The target is a lipoprotein from Leptospira, or possibly one domain of it: MKDIQKYAVIFGLLLSSLLNCKNEEKDDTTPMFLLTIAGLSSGYNCSATVSGKVASLPAMTANTSVQTLIYGKVPFVNHSIAAVKVTGAVNGTKIVFTGRNVADFDEGTSNNASAPLIYNTSSCPLSDSTQDTTRSTYTTDSEGQYGSATGDGPYTYTLNATKGGDYYFVFYLASRTAEPATTTFQLQ

The starting binder is a 65-residue miniprotein: MDFHLAFTLAKLRRRMPGHEFTVEYEGPDPDALEPRVQRDPDDPNVFYYYDDGQRYRITATPIPQ

Here is the predicted structure of the unmutated complex.
């Protein structure tokens, strides 16, 4: 165990050094770019397995303030992925999202903020066994809509906490070139 | 199967309870550069998944009682 942990720390330091070596000599972006890369690496605090496929992603915990979701990138495909965690929900707890609405079945570029996958668990990693596949732990006004300019929300998920009060909402944008629309979230 | 396809199937299973899903590779499609999913206009139980020059068919089949 201790040797594996030492290798993880050493490997992390080597990766940081390699990122520094790859930077161009233009000094107007180098320090900010390095800080951004390091922040993104440390911000990938969660992972999800969906049908045996794994992605690392950032997760932010919701509170009663309006927060902006920070997306990570899935390697190779460059898709955007992020999660919102709710802790301590009770029956009737609401979480409200804003952002471009997307149709569940037509996920072209116009569907940038697709409906999330929803997990009933208190911690990452997220597995298929904790995913709500039957809509049994929430109701919502958002699923089943097709994306449009009028589809930016707000979208409300009302949680019933029948499988515990902790939830993850995982958002995924499947585009190599489009950036996700600004997504906000707030507990109510 | 990649993560996006897995994510798509998970959403379809939630949208269409009581169905099982099969994915069949249909072959290359050089116009399928960006990932997308489209429902068959004539069959509500058929979907097409496109990515990286490949086309797949997703079929939803009701689970027998």
């Amino acid at each position: 165990m201790k040797d594996i942990q030492k290798y993880a720390v050493i490997f992390g330091l080597l990766l940081s050094s390699l990122l520094n070596c790859k930077n161009e000599e233009k000094d107007d972006t180098t320090p900010m770019f390095l800080l951004t890369i390091a922040g993104l690496s440390s911000g990938y605090n969660c992972s999800a397995t969906v049908s045996g496929k794994v992605a690392s992603l950032p997760a932010m915990t919701a509170n009663t303030s309006v927060q902006t979701l920070i997306y990570g990138k899935v390697p190779f495909v460059n898709h955007s992925i992020a999660a919102v965690k709710v802790t301590g929900a009770v029956n009737g707890t609401k979480i409200v999202f804003t952002g471009r609405n997307v149709a569940d079945f037509d996920e072209g570029t116009s569907n940038n903020a697709s409906a999330p996958l929803i997990y009933n668990t208190s911690s990452c990693p997220l597995s298929d066994s904790t995913q709500d596949t039957t809509r049994s732990t929430y109701t919502t006004d958002s699923e089943g809509q097709y994306g449009s300019a009028t589809g930016d929300g707000p979208y409300t998920y009302t949680l019933n906490a029948t499988k515990g009060g902790d939830y993850y909402f995982v958002f995924y944008l499947a585009s190599r070139t489009a950036e996700p629309a600004t997504t906000t979230f707030q507990l109510q | 199967m990649d993560f996006h396809l897995a994510f798509t199937l998970a959403k379809l299973r939630r949208r269409m309870p009581g169905h099982e899903f099969t994915v069949e590779y249909e072959g290359p499609d050089p116009d399928a550069l960006e990932p997308r999913v489209q429902r068959d206009p004539d069959d509500p139980n058929v979907f097409y998944y496109y990515d990286d020059g490949q086309r797949y068919r997703i079929t939803a089949t009701p689970i027998p009682q």

The binder's first helix lays Phe3 and Phe7 across a largely hydrophobic patch that includes the target's Val50, Ile81, Leu117, Val170 and Tyr172. Farther along, binder Arg14 meets target Arg135 and Glu143, while a binder loop carrying Glu34 and Pro35 lies against target His79 and the stretch from Ala174 to Thr177. All structures and outcomes here are computed, and none was measured by experiment. Each trial alters the baseline, meaning the best design so far.

Could aspartate in place of Glu34 cost the binder some of its grip? Yes, the predicted grip loosens. Glu34 hydrogen-bonds to the target's Thr177 and the backbone of Arg176. Aspartate has the same charge but is one carbon shorter, so it may fall short in this loop. The variant cannot be placed reliably on the target, which leaves that idea untested.

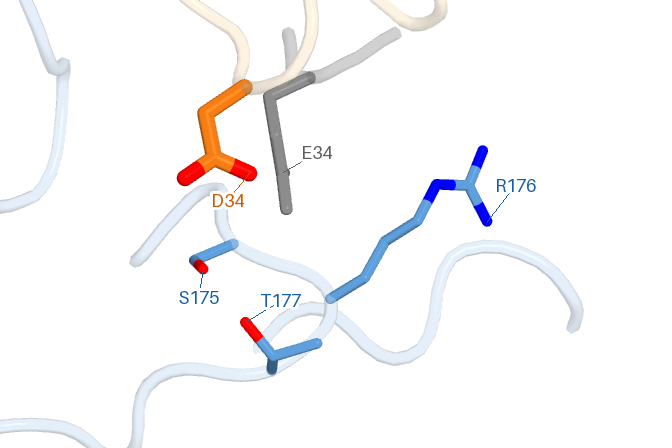
Aspartate (orange) in place of Glu34 (gray), with the target's Ser175, Arg176 and Thr177 in blue. Dashes in these pictures mark polar contacts in a single prediction; the text follows the consensus of the predictions, so the two can differ.

Does the binder hold more tightly with phenylalanine in place of Pro35, aspartate in place of Gln38 and valine in place of Arg39? No, predicted binding is weaker. Pro35 rests against target His79 and Ala174, whereas the other two, on a strand, only graze the target. A bulky ring might crowd the loop, but with three substitutions and no dependable model of the complex, the cause stays open.

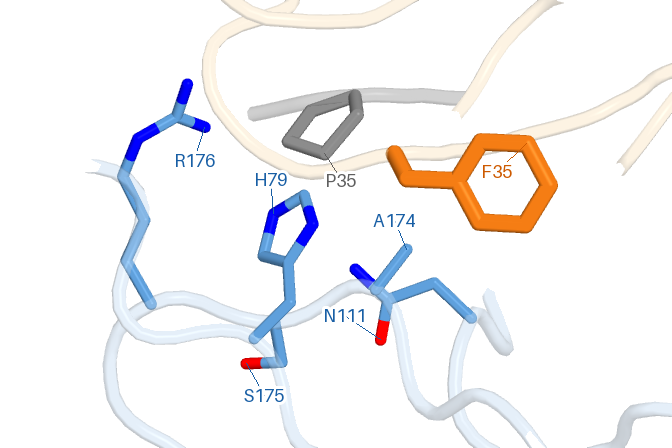
Phenylalanine in place of Pro35, with target His79, Ala174 and Arg176.

Do tyrosine in place of His4, tryptophan in place of Arg14 and asparagine in place of Glu34 reduce affinity? Yes, computed affinity falls. His4 lies against target Tyr172 and Ala174. Arg14 forms a salt bridge with target Glu143 and hydrogen-bonds to Tyr138 and the Pro116 backbone, a network that tryptophan could hardly reproduce. The variant's position is uncertain, though, and no single substitution can be blamed.

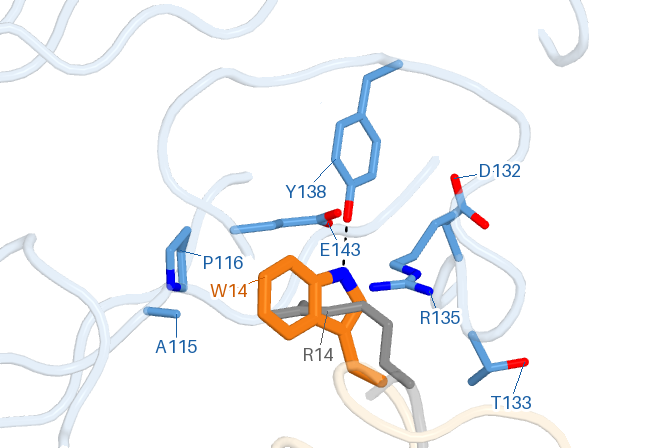
Tryptophan in place of Arg14, with target Pro116, Arg135, Tyr138 and Glu143.

Suppose a colleague expects poorer binding with aspartate in place of Pro35. Do the predictions agree? No, they indicate much stronger binding, and this design becomes the baseline. Aspartate keeps proline's contacts with target His79 and Ala174, adds a hydrogen bond to His79, and nestles against Arg176 in a salt bridge. Nearby, binder Leu33 loses its backbone hydrogen bond to Arg176, while Asp52 settles against that arginine and Val37 against target Phe105. The gain probably comes from giving two polar target side chains a partner that proline could not supply.

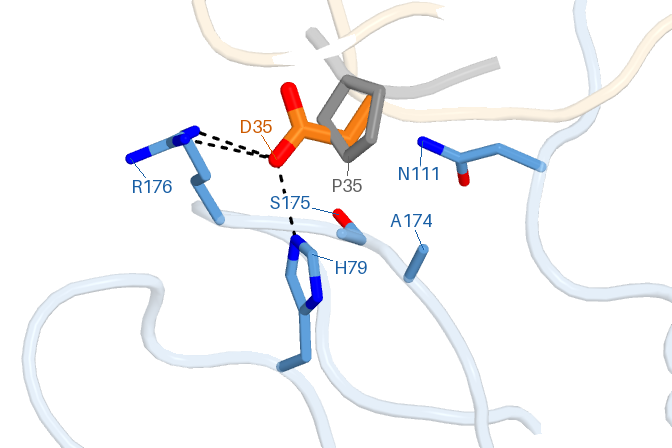
Aspartate in place of Pro35, with target His79, Ala174 and Arg176.

With Asp35 present, could aspartate in place of Glu34 loosen the grip? No, the modelled grip stays about as before, and the baseline keeps Glu34. Either acid hydrogen-bonds to target Ser175, Thr177 and the Arg176 backbone. This same substitution was unfavorable beside Pro35, so Asp35 may hold the loop where a shorter side chain can reach. A substitution's effect can depend on its neighbors.

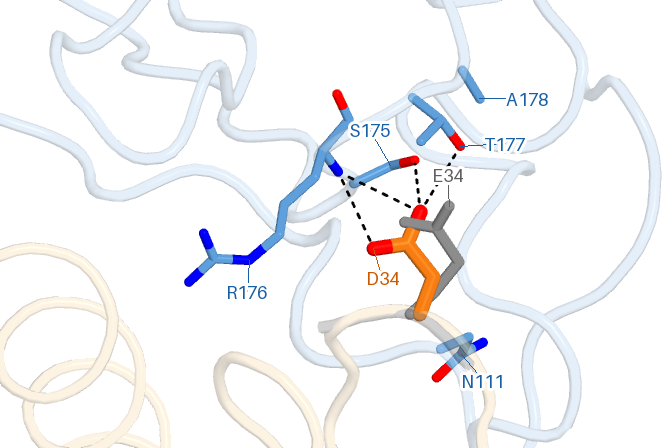
Aspartate in place of Glu34, with target Ser175, Arg176 and Thr177.

Does tyrosine in place of Phe47 make the binder hold more tightly? No, predicted binding is essentially unchanged, and Phe47 stays. From their position on a binder strand, both rings lean on target Phe105, and the added hydroxyl finds no target partner. Binder Arg15 also comes to touch Phe105, without evident benefit.

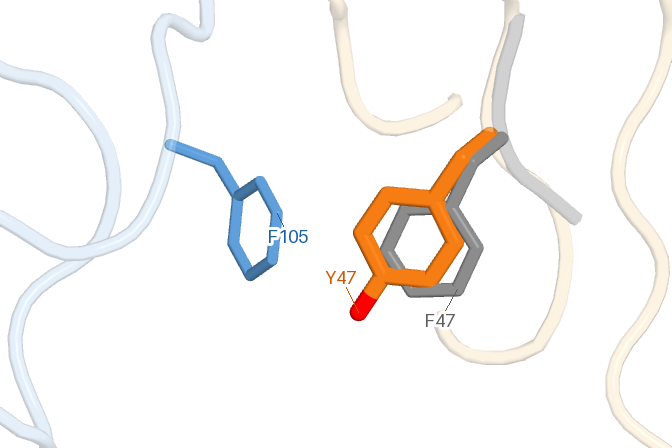
Tyrosine in place of Phe47, with target Phe105.

Does glutamate in place of Ala10 lower affinity? Yes, computed affinity drops sharply. Ala10 points from the helix toward target Leu117. Glutamate touches both Leu117 and Val50, and binder Arg14 loses contact with target Thr133. The likely trouble is a charged group pressed against hydrophobic side chains, giving up water without gaining a polar partner. Touching more of the target need not help.

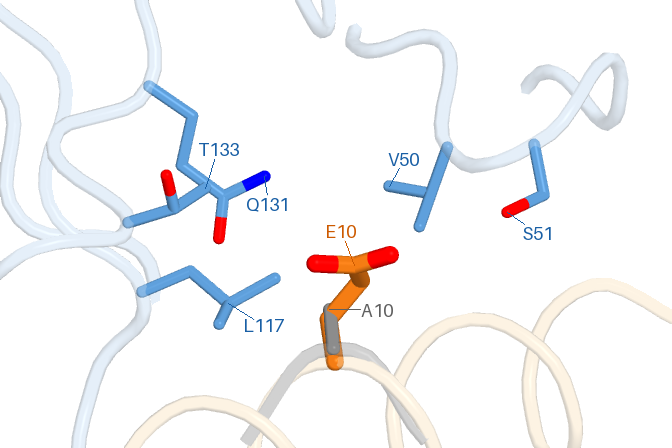
Glutamate in place of Ala10, with target Val50, Leu117 and Thr133.

Is it true that the binder does more poorly with glutamate in place of Asp35, alanine in place of Arg36 and arginine in place of Gln38? Yes, it is predicted to bind far more weakly. Glu35 keeps the salt bridge with target Arg176 and bonds to its backbone, but loses the hydrogen bond to His79. Position 36 is peripheral before and after, and Arg38 gives up glutamine's packing against target Glu107. The longer acid may fit less well, although the other substitutions could contribute.

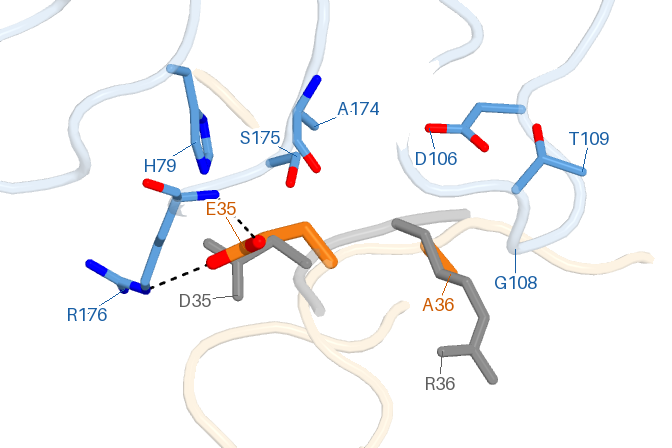
Glutamate in place of Asp35 and alanine in place of Arg36, with target His79, Gly108 and Arg176.

Could histidine in place of Arg15 weaken the binder's hold? No, the predicted hold is much the same, so Arg15 remains. This helix arginine forms a salt bridge with target Asp104 but sits near the like charge of Arg135. Histidine gives up the bridge, hydrogen-bonds to Arg135 and lies against Glu143, while still touching Tyr146. The gains and losses plausibly cancel.

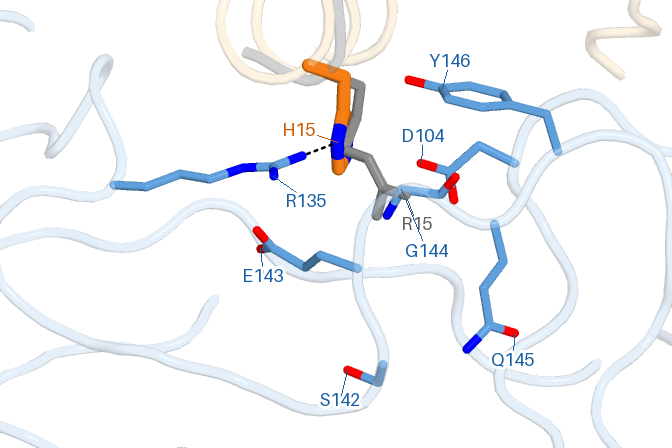
Histidine in place of Arg15, with target Asp104, Arg135, Glu143 and Tyr146.

Is binding tighter with tryptophan in place of Met1? No, it is predicted to be weaker. In the baseline, this terminal methionine makes no lasting contact with the target. Tryptophan adds only a hydrogen bond from its backbone to target Lys53, and its large ring finds nothing to rest on. These contacts do not explain the decline.

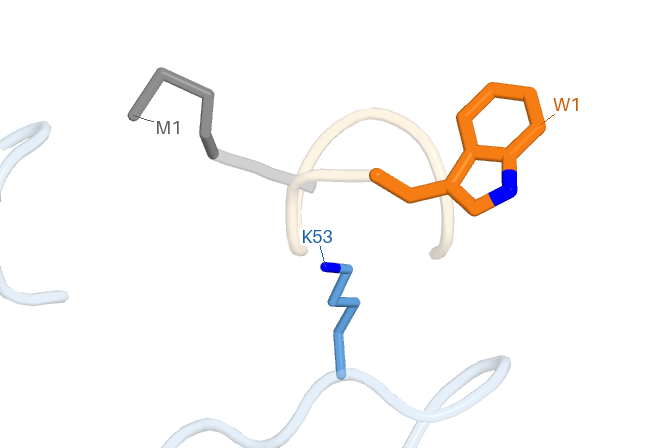
Tryptophan in place of Met1, with target Lys53 and the earlier binder overlaid on the new pose.

Do proline in place of Asp35, leucine in place of Gln38 and asparagine in place of Asp52 reduce affinity? Yes, modelled affinity falls steeply. Proline still touches target His79 but forfeits the hydrogen bond and the Arg176 salt bridge. Asn52 draws away from Arg176, Leu38 only brushes the target, and binder Glu34 loses its bond to Ser175. A few new helix contacts do not compensate. The result fits the earlier benefit of Asp35, though all three substitutions may matter.

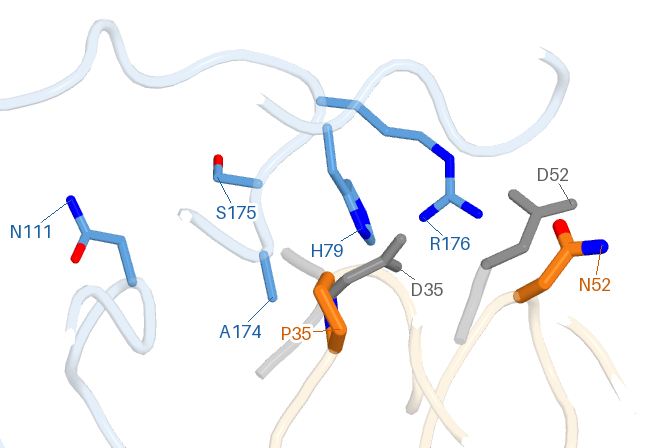
Proline in place of Asp35 and asparagine in place of Asp52, with target His79, Ser175 and Arg176.

Would a colleague be justified in expecting poorer binding with asparagine in place of His4, leucine in place of Phe7 and isoleucine in place of Glu34? Yes, predicted binding is far poorer. In the baseline, His4 sits against target His79, Tyr172 and Ala174, and Phe7 covers Leu117, Val170 and Tyr172. The variant removes both rings, along with the acid that bonds to Ser175 and Thr177. Any of these losses could hurt, and no trustworthy bound structure emerges to separate them.

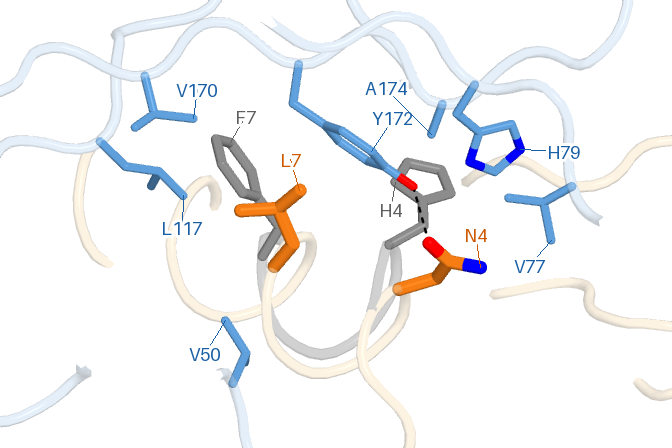
Leucine in place of Phe7 and asparagine in place of His4, with target His79, Leu117, Val170 and Tyr172.

Could phenylalanine in place of both Met1 and His4, with aspartate in place of Glu34, cost some grip? No, the predicted grip tightens, and all three pass into the baseline. Phe1 reaches target Val74 and Val77, where methionine had no stable contact. Phe4 takes over histidine's seat against His79, Tyr172 and Ala174, and Asp34 preserves glutamate's hydrogen bonds. Since Asp34 alone made little difference to this baseline, added hydrophobic packing is the likelier explanation, but neither phenylalanine can be credited individually.

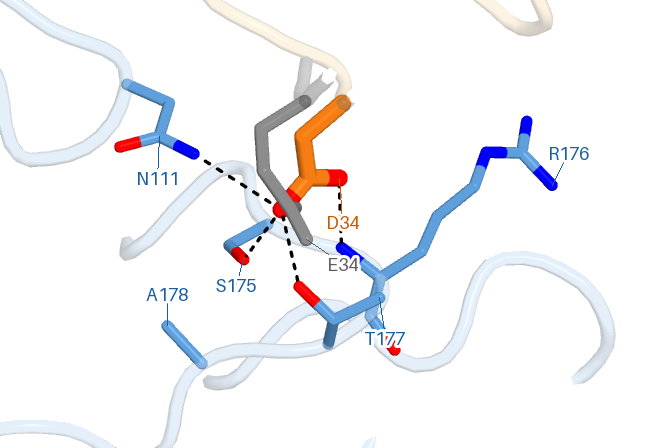
Aspartate in place of Glu34, with target Ser175, Arg176, Thr177 and Ala178.

Does aspartate in place of Arg14 give tighter binding? No, computed binding is weaker. Aspartate turns the repulsion from target Arg135 into a salt bridge, but surrenders arginine's bridge to Glu143 and its hydrogen bond to the Pro116 backbone. Binder Lys11 gains contact with target Leu117, while Phe1 leaves both valines. Arginine's long reach appears to be worth more than relief from one like charge.

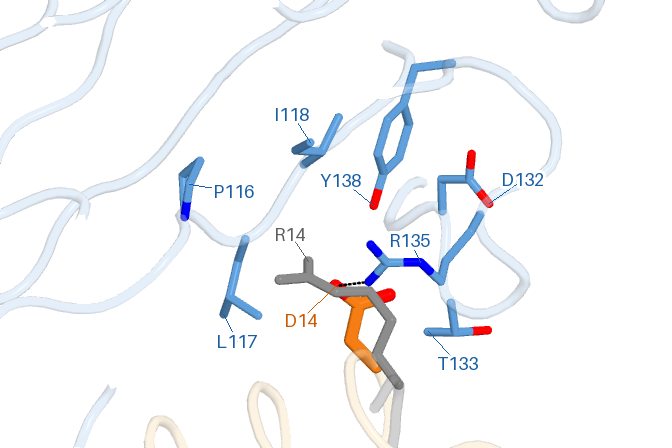
Aspartate in place of Arg14, with target Pro116, Leu117 and Arg135.

Do tryptophan in place of Phe1, tyrosine in place of Phe7 and glutamate in place of Asp35 lower affinity? Yes, predicted affinity decreases greatly. Trp1 leaves target Val74 and Val77, making only a backbone hydrogen bond to Lys53. Tyr7 hydrogen-bonds to the backbones of target Ala115 and Val170 but no longer packs against Val170. Glu35 keeps its bonds to His79 and Arg176, yet loses close packing with the arginine, and binder Asp51 and Asp52 also lose their hold on it. Three larger side chains may disturb a snug fit, though their shares are unknown.

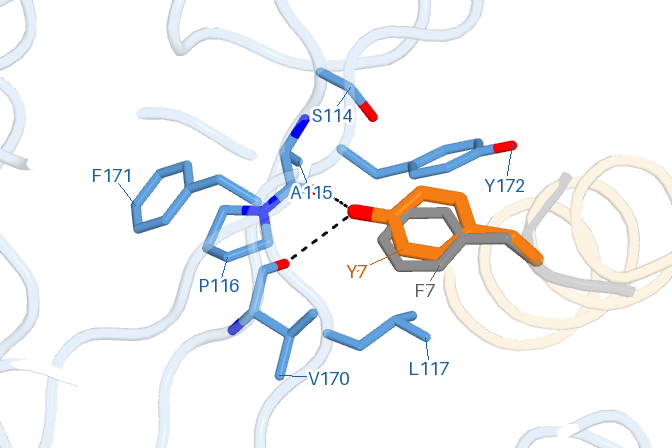
Tyrosine in place of Phe7, with target Ala115, Leu117, Val170 and Tyr172.

The best design overall carries Phe1, Phe4, Asp34 and Asp35, and is predicted, with a confidently modelled interface, to bind far better than the starting binder: FDFFLAFTLAKLRRRMPGHEFTVEYEGPDPDALDDRVQRDPDDPNVFYYYDDGQRYRITATPIPQ

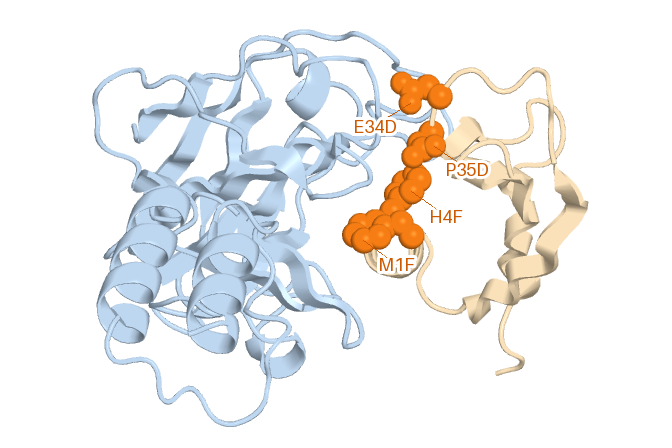
The final complex, with the target pale blue, the binder pale orange and the side chains that differ from the start as orange spheres.

For this target, the predictions favor a hydrophobic helix face paired with an acidic loop. On the binder, Phe3, Phe4 and Phe7 surround target Tyr172, Phe1 reaches Val74 and Val77, and small, nonpolar Ala10 sits against Leu117, although these rings were never varied singly. The clearest gain comes from aspartate at 35, which engages target His79 and Arg176, with binder Asp51 and Asp52 also gathered around that arginine. Once Asp35 is present, either acid serves at 34. Position 14 favors arginine reaching target Glu143, while histidine at 15 and tyrosine at 47 are tolerated.

The predictions argue against glutamate at 10, aspartate at 14, tryptophan at 1 and a return to proline at 35. Glutamate at 35 and replacements for Phe7 also call for caution, though they appear only alongside other substitutions.